Mutations in a nanobody directed at an FHA domain-containing protein

The target is an FHA domain-containing protein from Planctomycetia, possibly a single domain of it.

Target sequence: MLAKLIPLNDGPAITITRDVTVVGRKKGLCDLFIDHPSVSKLHCIVARTDGLLFIRDLGSTNGTKVNGQRVLRGAILPGDELAFAKVKYKVFLGPDDPSPRPEEIDHDERTECNLPATPPPDSGEFYFIEDDDD

Starting nanobody, numbered sequentially like the target: QVQLVESGGRLVQTGGSLRLSCAASGDTKLILIDGWFRQAPGKEREFVAAINDFFEKTYYADSVAGRFTISRDNAKNTVALQMNSLKPEDTAIYYCAASLGLDYRGEYDYWGQGTQVTVSS

A model of the two together, with the target as the first chain:
């Protein structure tokens, strides 16, 4: 299974290669480091098993959302939107053939921006800045 | 870092029961699997039981299946091993262990110091 998190904003796509990936803002504690103030030091665990991704929120301040809905744990399907607080990704799950074709079907450089879809509107919710002081 | 401390090991008679406890402290949110292992004198350490809290599954060695029960109390960060119908061959030092991975058969990252269980004939 090839699993990628494709940012809806600027940034590189992230390939999930570990069976267990700890997500958060604290380097020494996390396998996926997200340098954003709204993300908790230990935010979420992402697990790979049986061709799917599963998540468990670690009691994060601003929550983990799947398709705009706050969740504590659950399976992630191909094409879902996964958010760690304000940081949003489109989930790609596909076969283990990572041999990309460099030729695009649409013969232009229209890939100059993989602009995220319009970010889901904040539904009037506020995000707290995660305090990383002791 | 995670620290594990076992308690509850003592001398019991054959056919008796005993409950072991393992208290975890530190970064315990990262623990996905808790396990119990045992080592009898002159033998290799062997697997006894494990609980995968992420998928809510339990696992037992064949030699203890049906007699031992592993459980976890997430509010207290403790893992227990209820041991019933004890036999002399259950005599060993029992260790609790914690893993950051998903496979109970994989390596365990943290270990307690052990508690002695002795089952008399």
């Amino acid at each position: 299974m090839l699993a990628k998190l494709i940012p809806l904003n600027d940034g590189p796509a992230i390939t999930i290669t570990r069976d267990v990936t700890v997500v958060g803002r604290k380097k020494g504690l996390c396998d996926l480091f997200i340098d954003h103030p709204s993300v908790s030091k230990l935010h979420c665990i992402v697990a790979r098993t049986d061709g799917l991704l599963f998540i468990r929120d670690l009691g994060s301040t601003n929550g983990t959302k799947v398709n705009g809905q706050r969740v504590l744990r659950g399976a992630i399907l191909p094409g879902d939107e996964l958010a760690f607080a304000k940081v949003k990704y489109k989930v790609f799950l596909g076969p283990d053939d990572p041999s990309p074709r460099p030729e695009e079907i649409d013969h232009d450089e229209r890939t100059e921006c993989n602009l995220p879809a319009t970010p889901p509107p904040d539904s009037g919710e506020f995000y707290f800045i995660e305090d990383d002081d002791d | 870092q995670v620290q594990l401390v076992e308690s509850g090991g003592r001398l019991v008679q054959t056919g008796g029961s005993l409950r072991l406890s393992c208290a975890a402290s530190g970064d315990t949110k990262l623990i996905l699997i808790d396990g119990w292992f045992r080592q009898a004198p002159g033998k290799e350490r062997e697997f006894v039981a494990a609980i995968n809290d992420f998928f809510e599954k339990t696992y037992y060695a064949d030699s203890v299946a049906g007699r031992f029960t592993i459980s976890r109390d997430n509010a207290k960060n403790t893992v227990a091993l209820q041991m019933n119908s004890l036999k002399p061959e259950d005599t060993a030092i029992y260790y609790c262990a914690a893993s950051l991975g998903l496979d109970y058969r994989g390596e365990y990252d943290y270990w307690g110091q052990g508690t002695q269980v002795t089952v008399s004939s």

All structures and effects described here come from computation rather than experiment.

Modeling suggests that, upon L32I, the binder gains affinity for the target. This CDR1 residue packs against target V20, on a strand, both before and after. Since the contact is unchanged, one can only infer that the β-branched isomer fits the nonpolar surface better. L32I enters the working design.

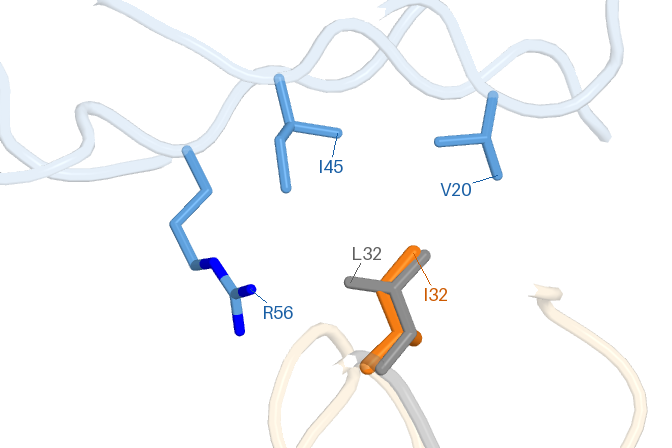
L32I beside target V20, I45 and R56, with the old side chain gray, the new one orange and target residues blue. Each close-up shows one of several predicted models, with close polar atoms joined by dashes; the discussion ignores those that don't recur across predictions.

Following L30W, the binder is predicted to bind far less tightly. L30, in CDR1, rests on target V22 and L42, whereas the tryptophan variant cannot be placed reliably on the target. The indole is probably too bulky for this site, and leucine stays.

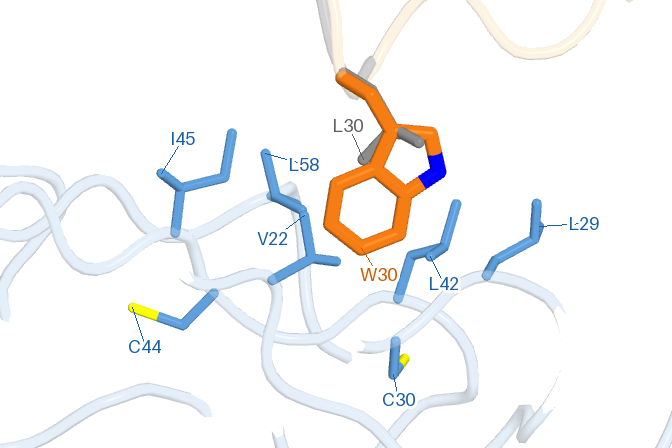
L30W, laid onto the earlier design's pose, near target V22, L42, I45 and L58.

For F54M, the computation gives tighter binding. In CDR2, the phenylalanine lies against target I45, A47, F54, I55 and R56 and forms a backbone hydrogen bond to target R73. Methionine gives up the I55 contact and the hydrogen bond but keeps the rest, while binder I32 now reaches target I45. A flexible nonpolar chain may let both loops settle more closely onto the strands. F54M is carried forward.

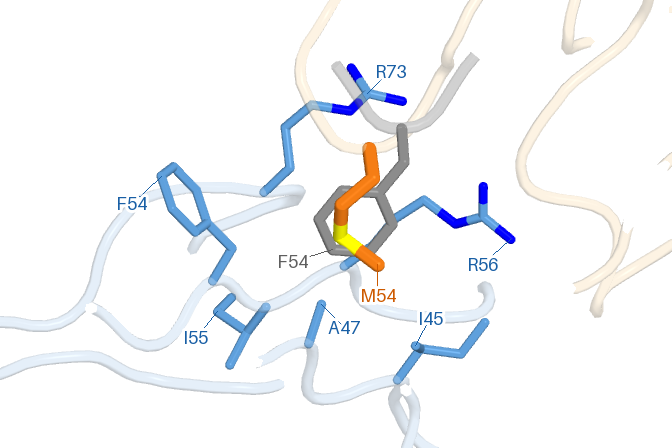
F54M with target I45, A47, F54, I55, R56 and R73.

Were the binder to take on K29L, the predicted result would be little change in binding. Leucine preserves this CDR1 position's backbone hydrogen bond to target R56 but loses the lysine's bond to the backbone of target L58. That bond appears dispensable, and the mutation is not adopted here.

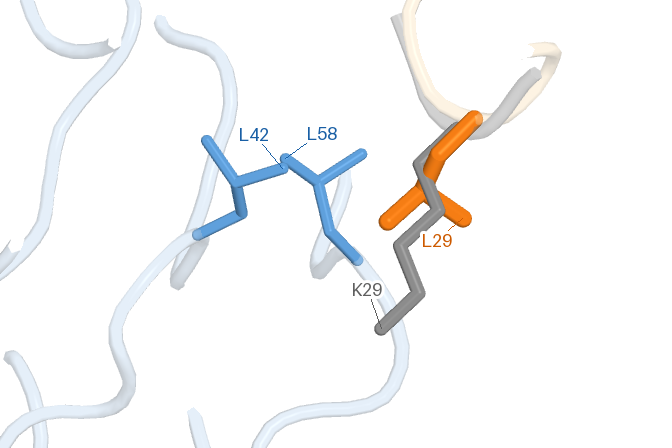
K29L near target L42 and L58.

With I31M + E56Q, binding is expected to fall far below that of the working design. I31 in CDR1 loses its backbone hydrogen bond to target R56, and E56 in CDR2 its packing and salt bridge with target R73. Neither replacement holds a steady contact, the pose shifts, and binder I32 leaves target I45. Removing the charge is a plausible cause, but the two mutations cannot be separated. Both are discarded.

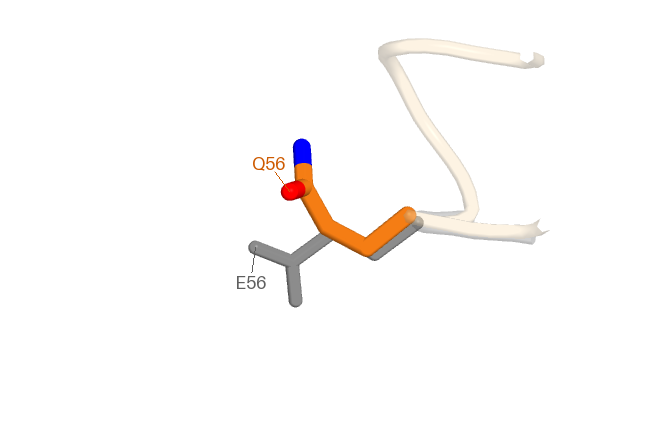
E56Q, with the old binder laid onto the new pose and no target residue close enough to draw.

I31P + L102F likely makes a much poorer binder than the working design. Beforehand, the I31 backbone bonds to target R56, and L102 in CDR3 covers target D19, V20 and A47; afterwards, no dependable pose emerges. Proline removes an amide hydrogen and constrains the loop, while phenylalanine adds bulk. Either could be responsible, and neither is kept.

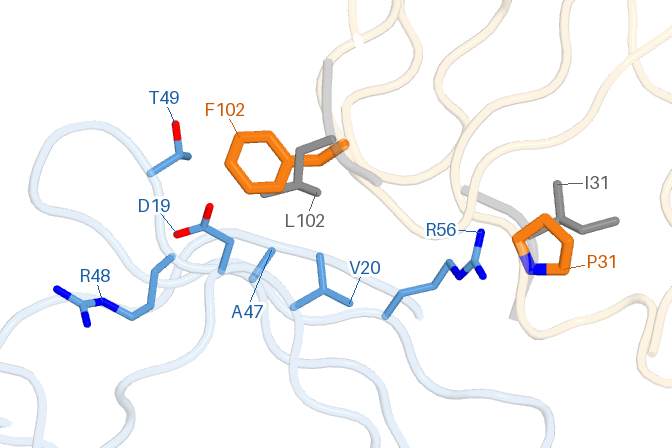
I31P + L102F with target D19, V20, A47 and R56.

Modeling suggests that the binder roughly retains its affinity upon K29R. Arginine keeps the backbone bond to target R56 and trades the bond to target L58 for packing against target L42. As with leucine, the side chain seems to matter less than the main chain. The working design is unchanged.

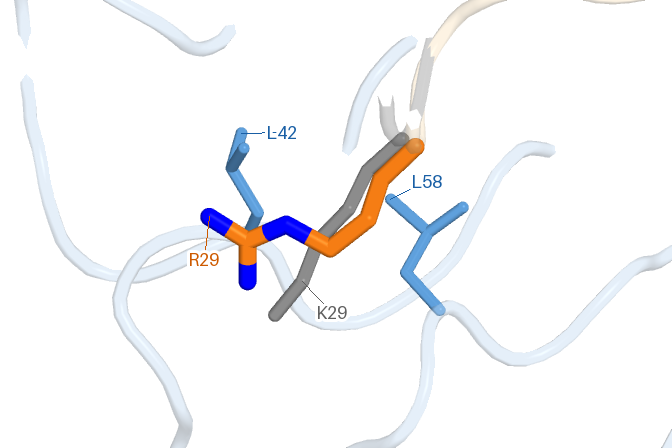
K29R near target L42 and L58.

After L30H, the binder is expected to hold the target much less tightly. In the working design L30 nestles against target V22 and I45, but histidine leaves the binding mode uncertain. A polar, flat ring presumably matches these aliphatic residues poorly, so leucine remains.

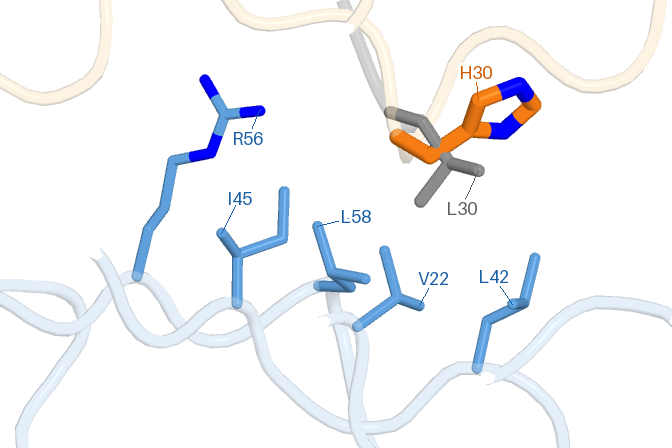
L30H among target V22, L42, I45, R56 and L58.

Tighter binding is computed for K29L + F55I. L29 again keeps only the backbone bond to target R56, and I55 in CDR2 packs on target T49 and F54, as the phenylalanine did. Elsewhere, binder D53 loses its salt bridge to target R56, and binder E56 stops packing on target R73 while remaining paired with its charge. These contacts do not explain the gain. Because K29L alone was about neutral, F55I probably contributes, alone or through the combination. Both mutations join the working design.

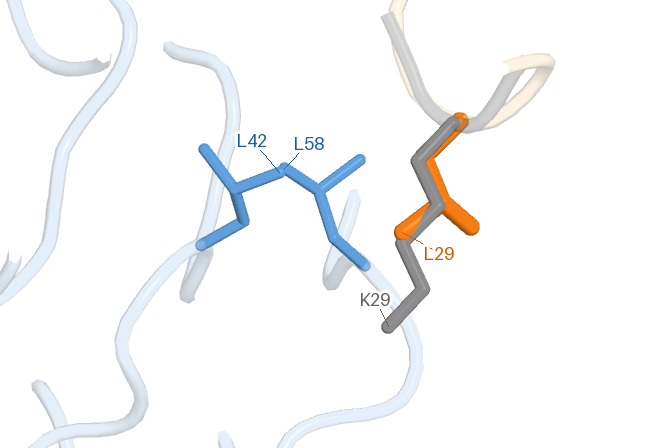
The K29L mutation of this pair near target L42 and L58.

Were the binder to acquire L30I + I31Y, the modeled result would be a large loss of binding. Y31 preserves the backbone bond to target R56, but I30 only grazes target I45, R56 and L58, where leucine packed on V22 and I45. Binder T28 gains a contact with target L42. Branching nearer the backbone may shorten the reach of residue 30, although the tyrosine could share the blame. The pair is set aside.

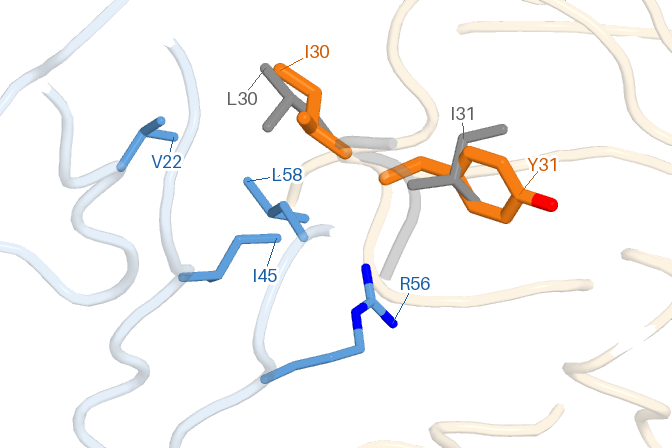
L30I + I31Y with target V22, I45, R56 and L58.

In the I32T + D53W variant, binding is expected to decrease sharply. I32 packs on target V20 and I45, whereas the smaller, polar threonine merely brushes target I45 and R56. D53, in CDR2, holds target R73 through a salt bridge and a backbone hydrogen bond, whereas tryptophan makes only glancing contact with that arginine and target R56. Nonpolar packing and a charge pair disappear together, so their shares are unknown. Neither mutation is retained.

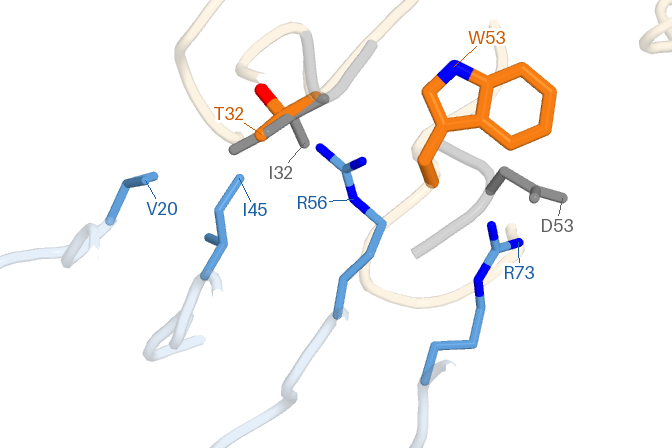
I32T + D53W with target V20, I45, R56 and R73.

L102E likely yields a far poorer binder than the working design. The leucine's packing on target D19, V20 and A47 gives way to a complex with no trustworthy pose. A carboxylate here would probably be shielded from water by nonpolar residues and repelled by target D19. L102 is kept.

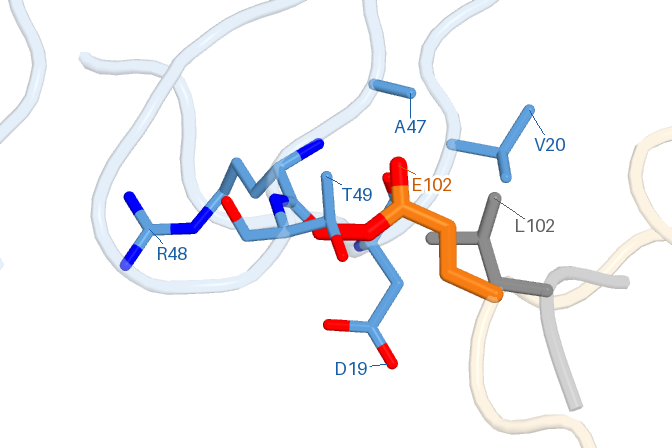
L102E facing target D19, V20, A47, R48 and T49.

Modeling suggests that, upon E56K, the binder loses much of its affinity. Glutamate forms a salt bridge with target R73, and with lysine the binder finds no reliable placement. Charge reversal presumably turns attraction into repulsion. This agrees with the earlier variant containing E56Q and points to a need for an acidic residue, so E56 stays.

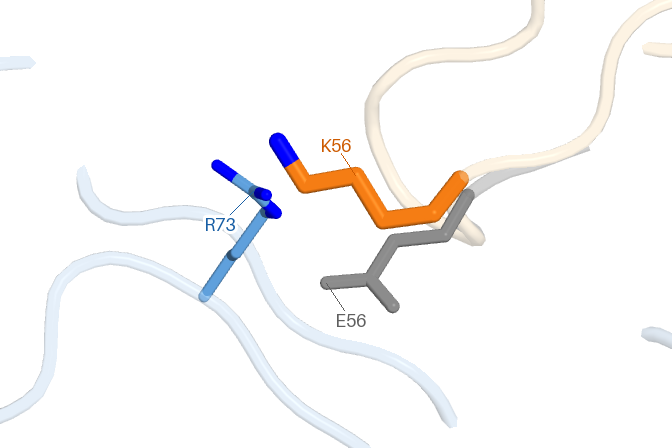
E56K, laid onto the earlier design's pose, beside target R73.

Following I32L + L100K, the binder is predicted to bind less tightly. L32 still packs on target V20 and I45, and residue 100, in CDR3, only skims target V20 as either leucine or lysine. Binder M54, however, loses contact with target I45. The result fits the earlier preference for isoleucine at 32, though the added charge may also contribute. The working design stands.

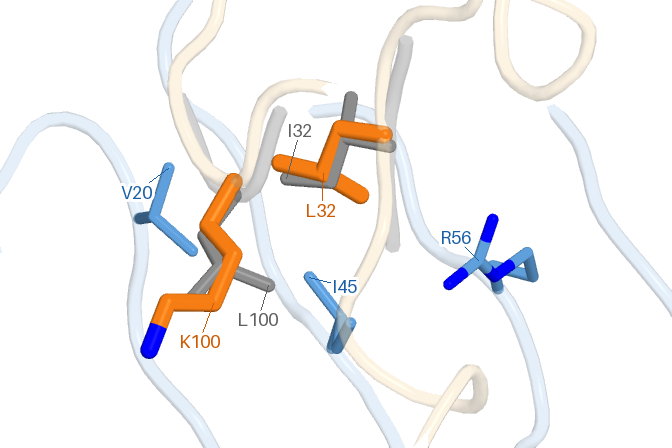
I32L + L100K with target V20, I45 and R56.

The computed effect of L102Y is much weaker binding. Leucine sits against target D19, V20 and A47, but the tyrosine variant has no well-defined pose. Together with the variants containing phenylalanine and glutamate, this suggests a site that needs a nonpolar side chain of modest size. The mutation is not adopted.

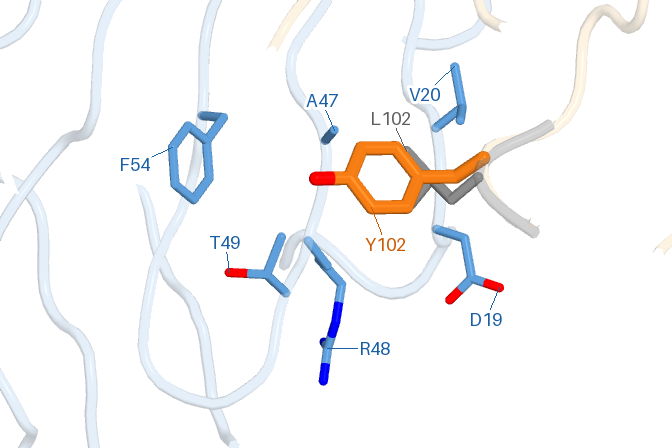
L102Y near target D19, V20, A47, T49 and F54.

Were the binder to carry L30R, a loss of binding would be expected. Arginine abandons the packing on target V22 and I45 and instead hydrogen-bonds to the backbone of target L29. The loss is smaller than with tryptophan or histidine, perhaps because the flexible chain can reach a polar partner, but that bond does not appear to replace the nonpolar contact. L30 is retained.

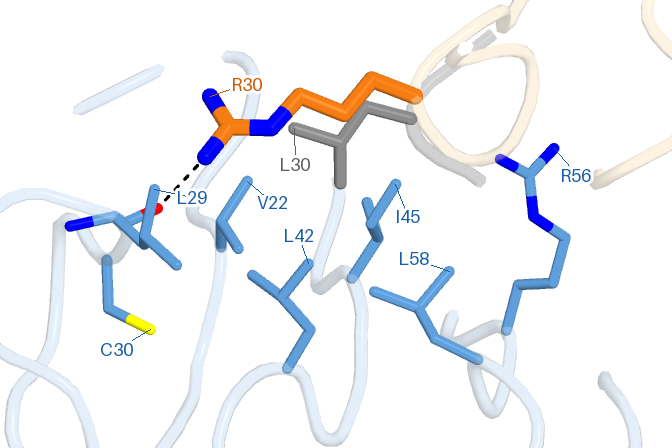
L30R with target V22, L29, C30, I45 and L58.

The best design overall carries K29L + L32I + F54M + F55I. It is predicted to bind far better than the starting nanobody, with a confidently modeled interface.

Final sequence: QVQLVESGGRLVQTGGSLRLSCAASGDTLLIIIDGWFRQAPGKEREFVAAINDMIEKTYYADSVAGRFTISRDNAKNTVALQMNSLKPEDTAIYYCAASLGLDYRGEYDYWGQGTQVTVSS

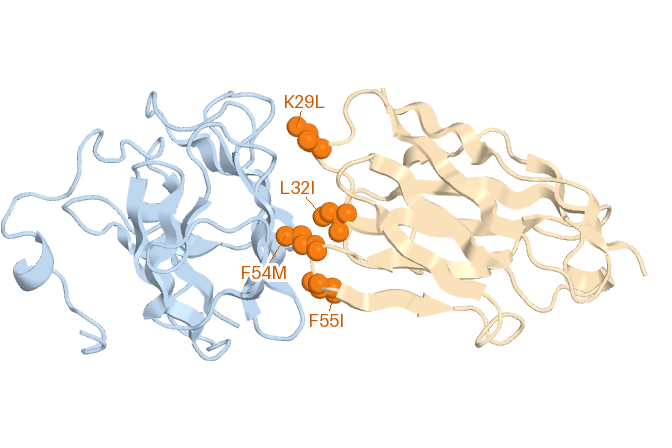
The final complex, with the target pale blue, the binder pale orange and the side chains that differ from the start as orange spheres.

The predictions favor a binder that covers the target's strands with medium-sized, nonaromatic hydrophobic side chains. These are leucine at binder position 30 against target V22 and I45, isoleucine at 32 against target V20 and I45, methionine at 54 over the patch around target I45, A47 and F54, isoleucine at 55 against target T49 and F54, and leucine at 102 against target V20 and A47. Shape appears to matter as well as hydrophobicity, since even exchanging isomers at 32 alters predicted binding.

Around this core, the models favor acidic residues at binder positions 53 and 56 to pair with target R73, with the clearest evidence at 56. Binder K57 also pairs with target D50, although it was never varied. The backbones of binder residues 29 and 31 bond to target R56, and position 29 accepts lysine, arginine or leucine. The predictions argue against aromatic or charged side chains at 30 and 102 and a positive charge at 56. Less certainly, because these were tried only in pairs, they also disfavor changing I31, placing a small polar residue at 32 and removing the acid at 53.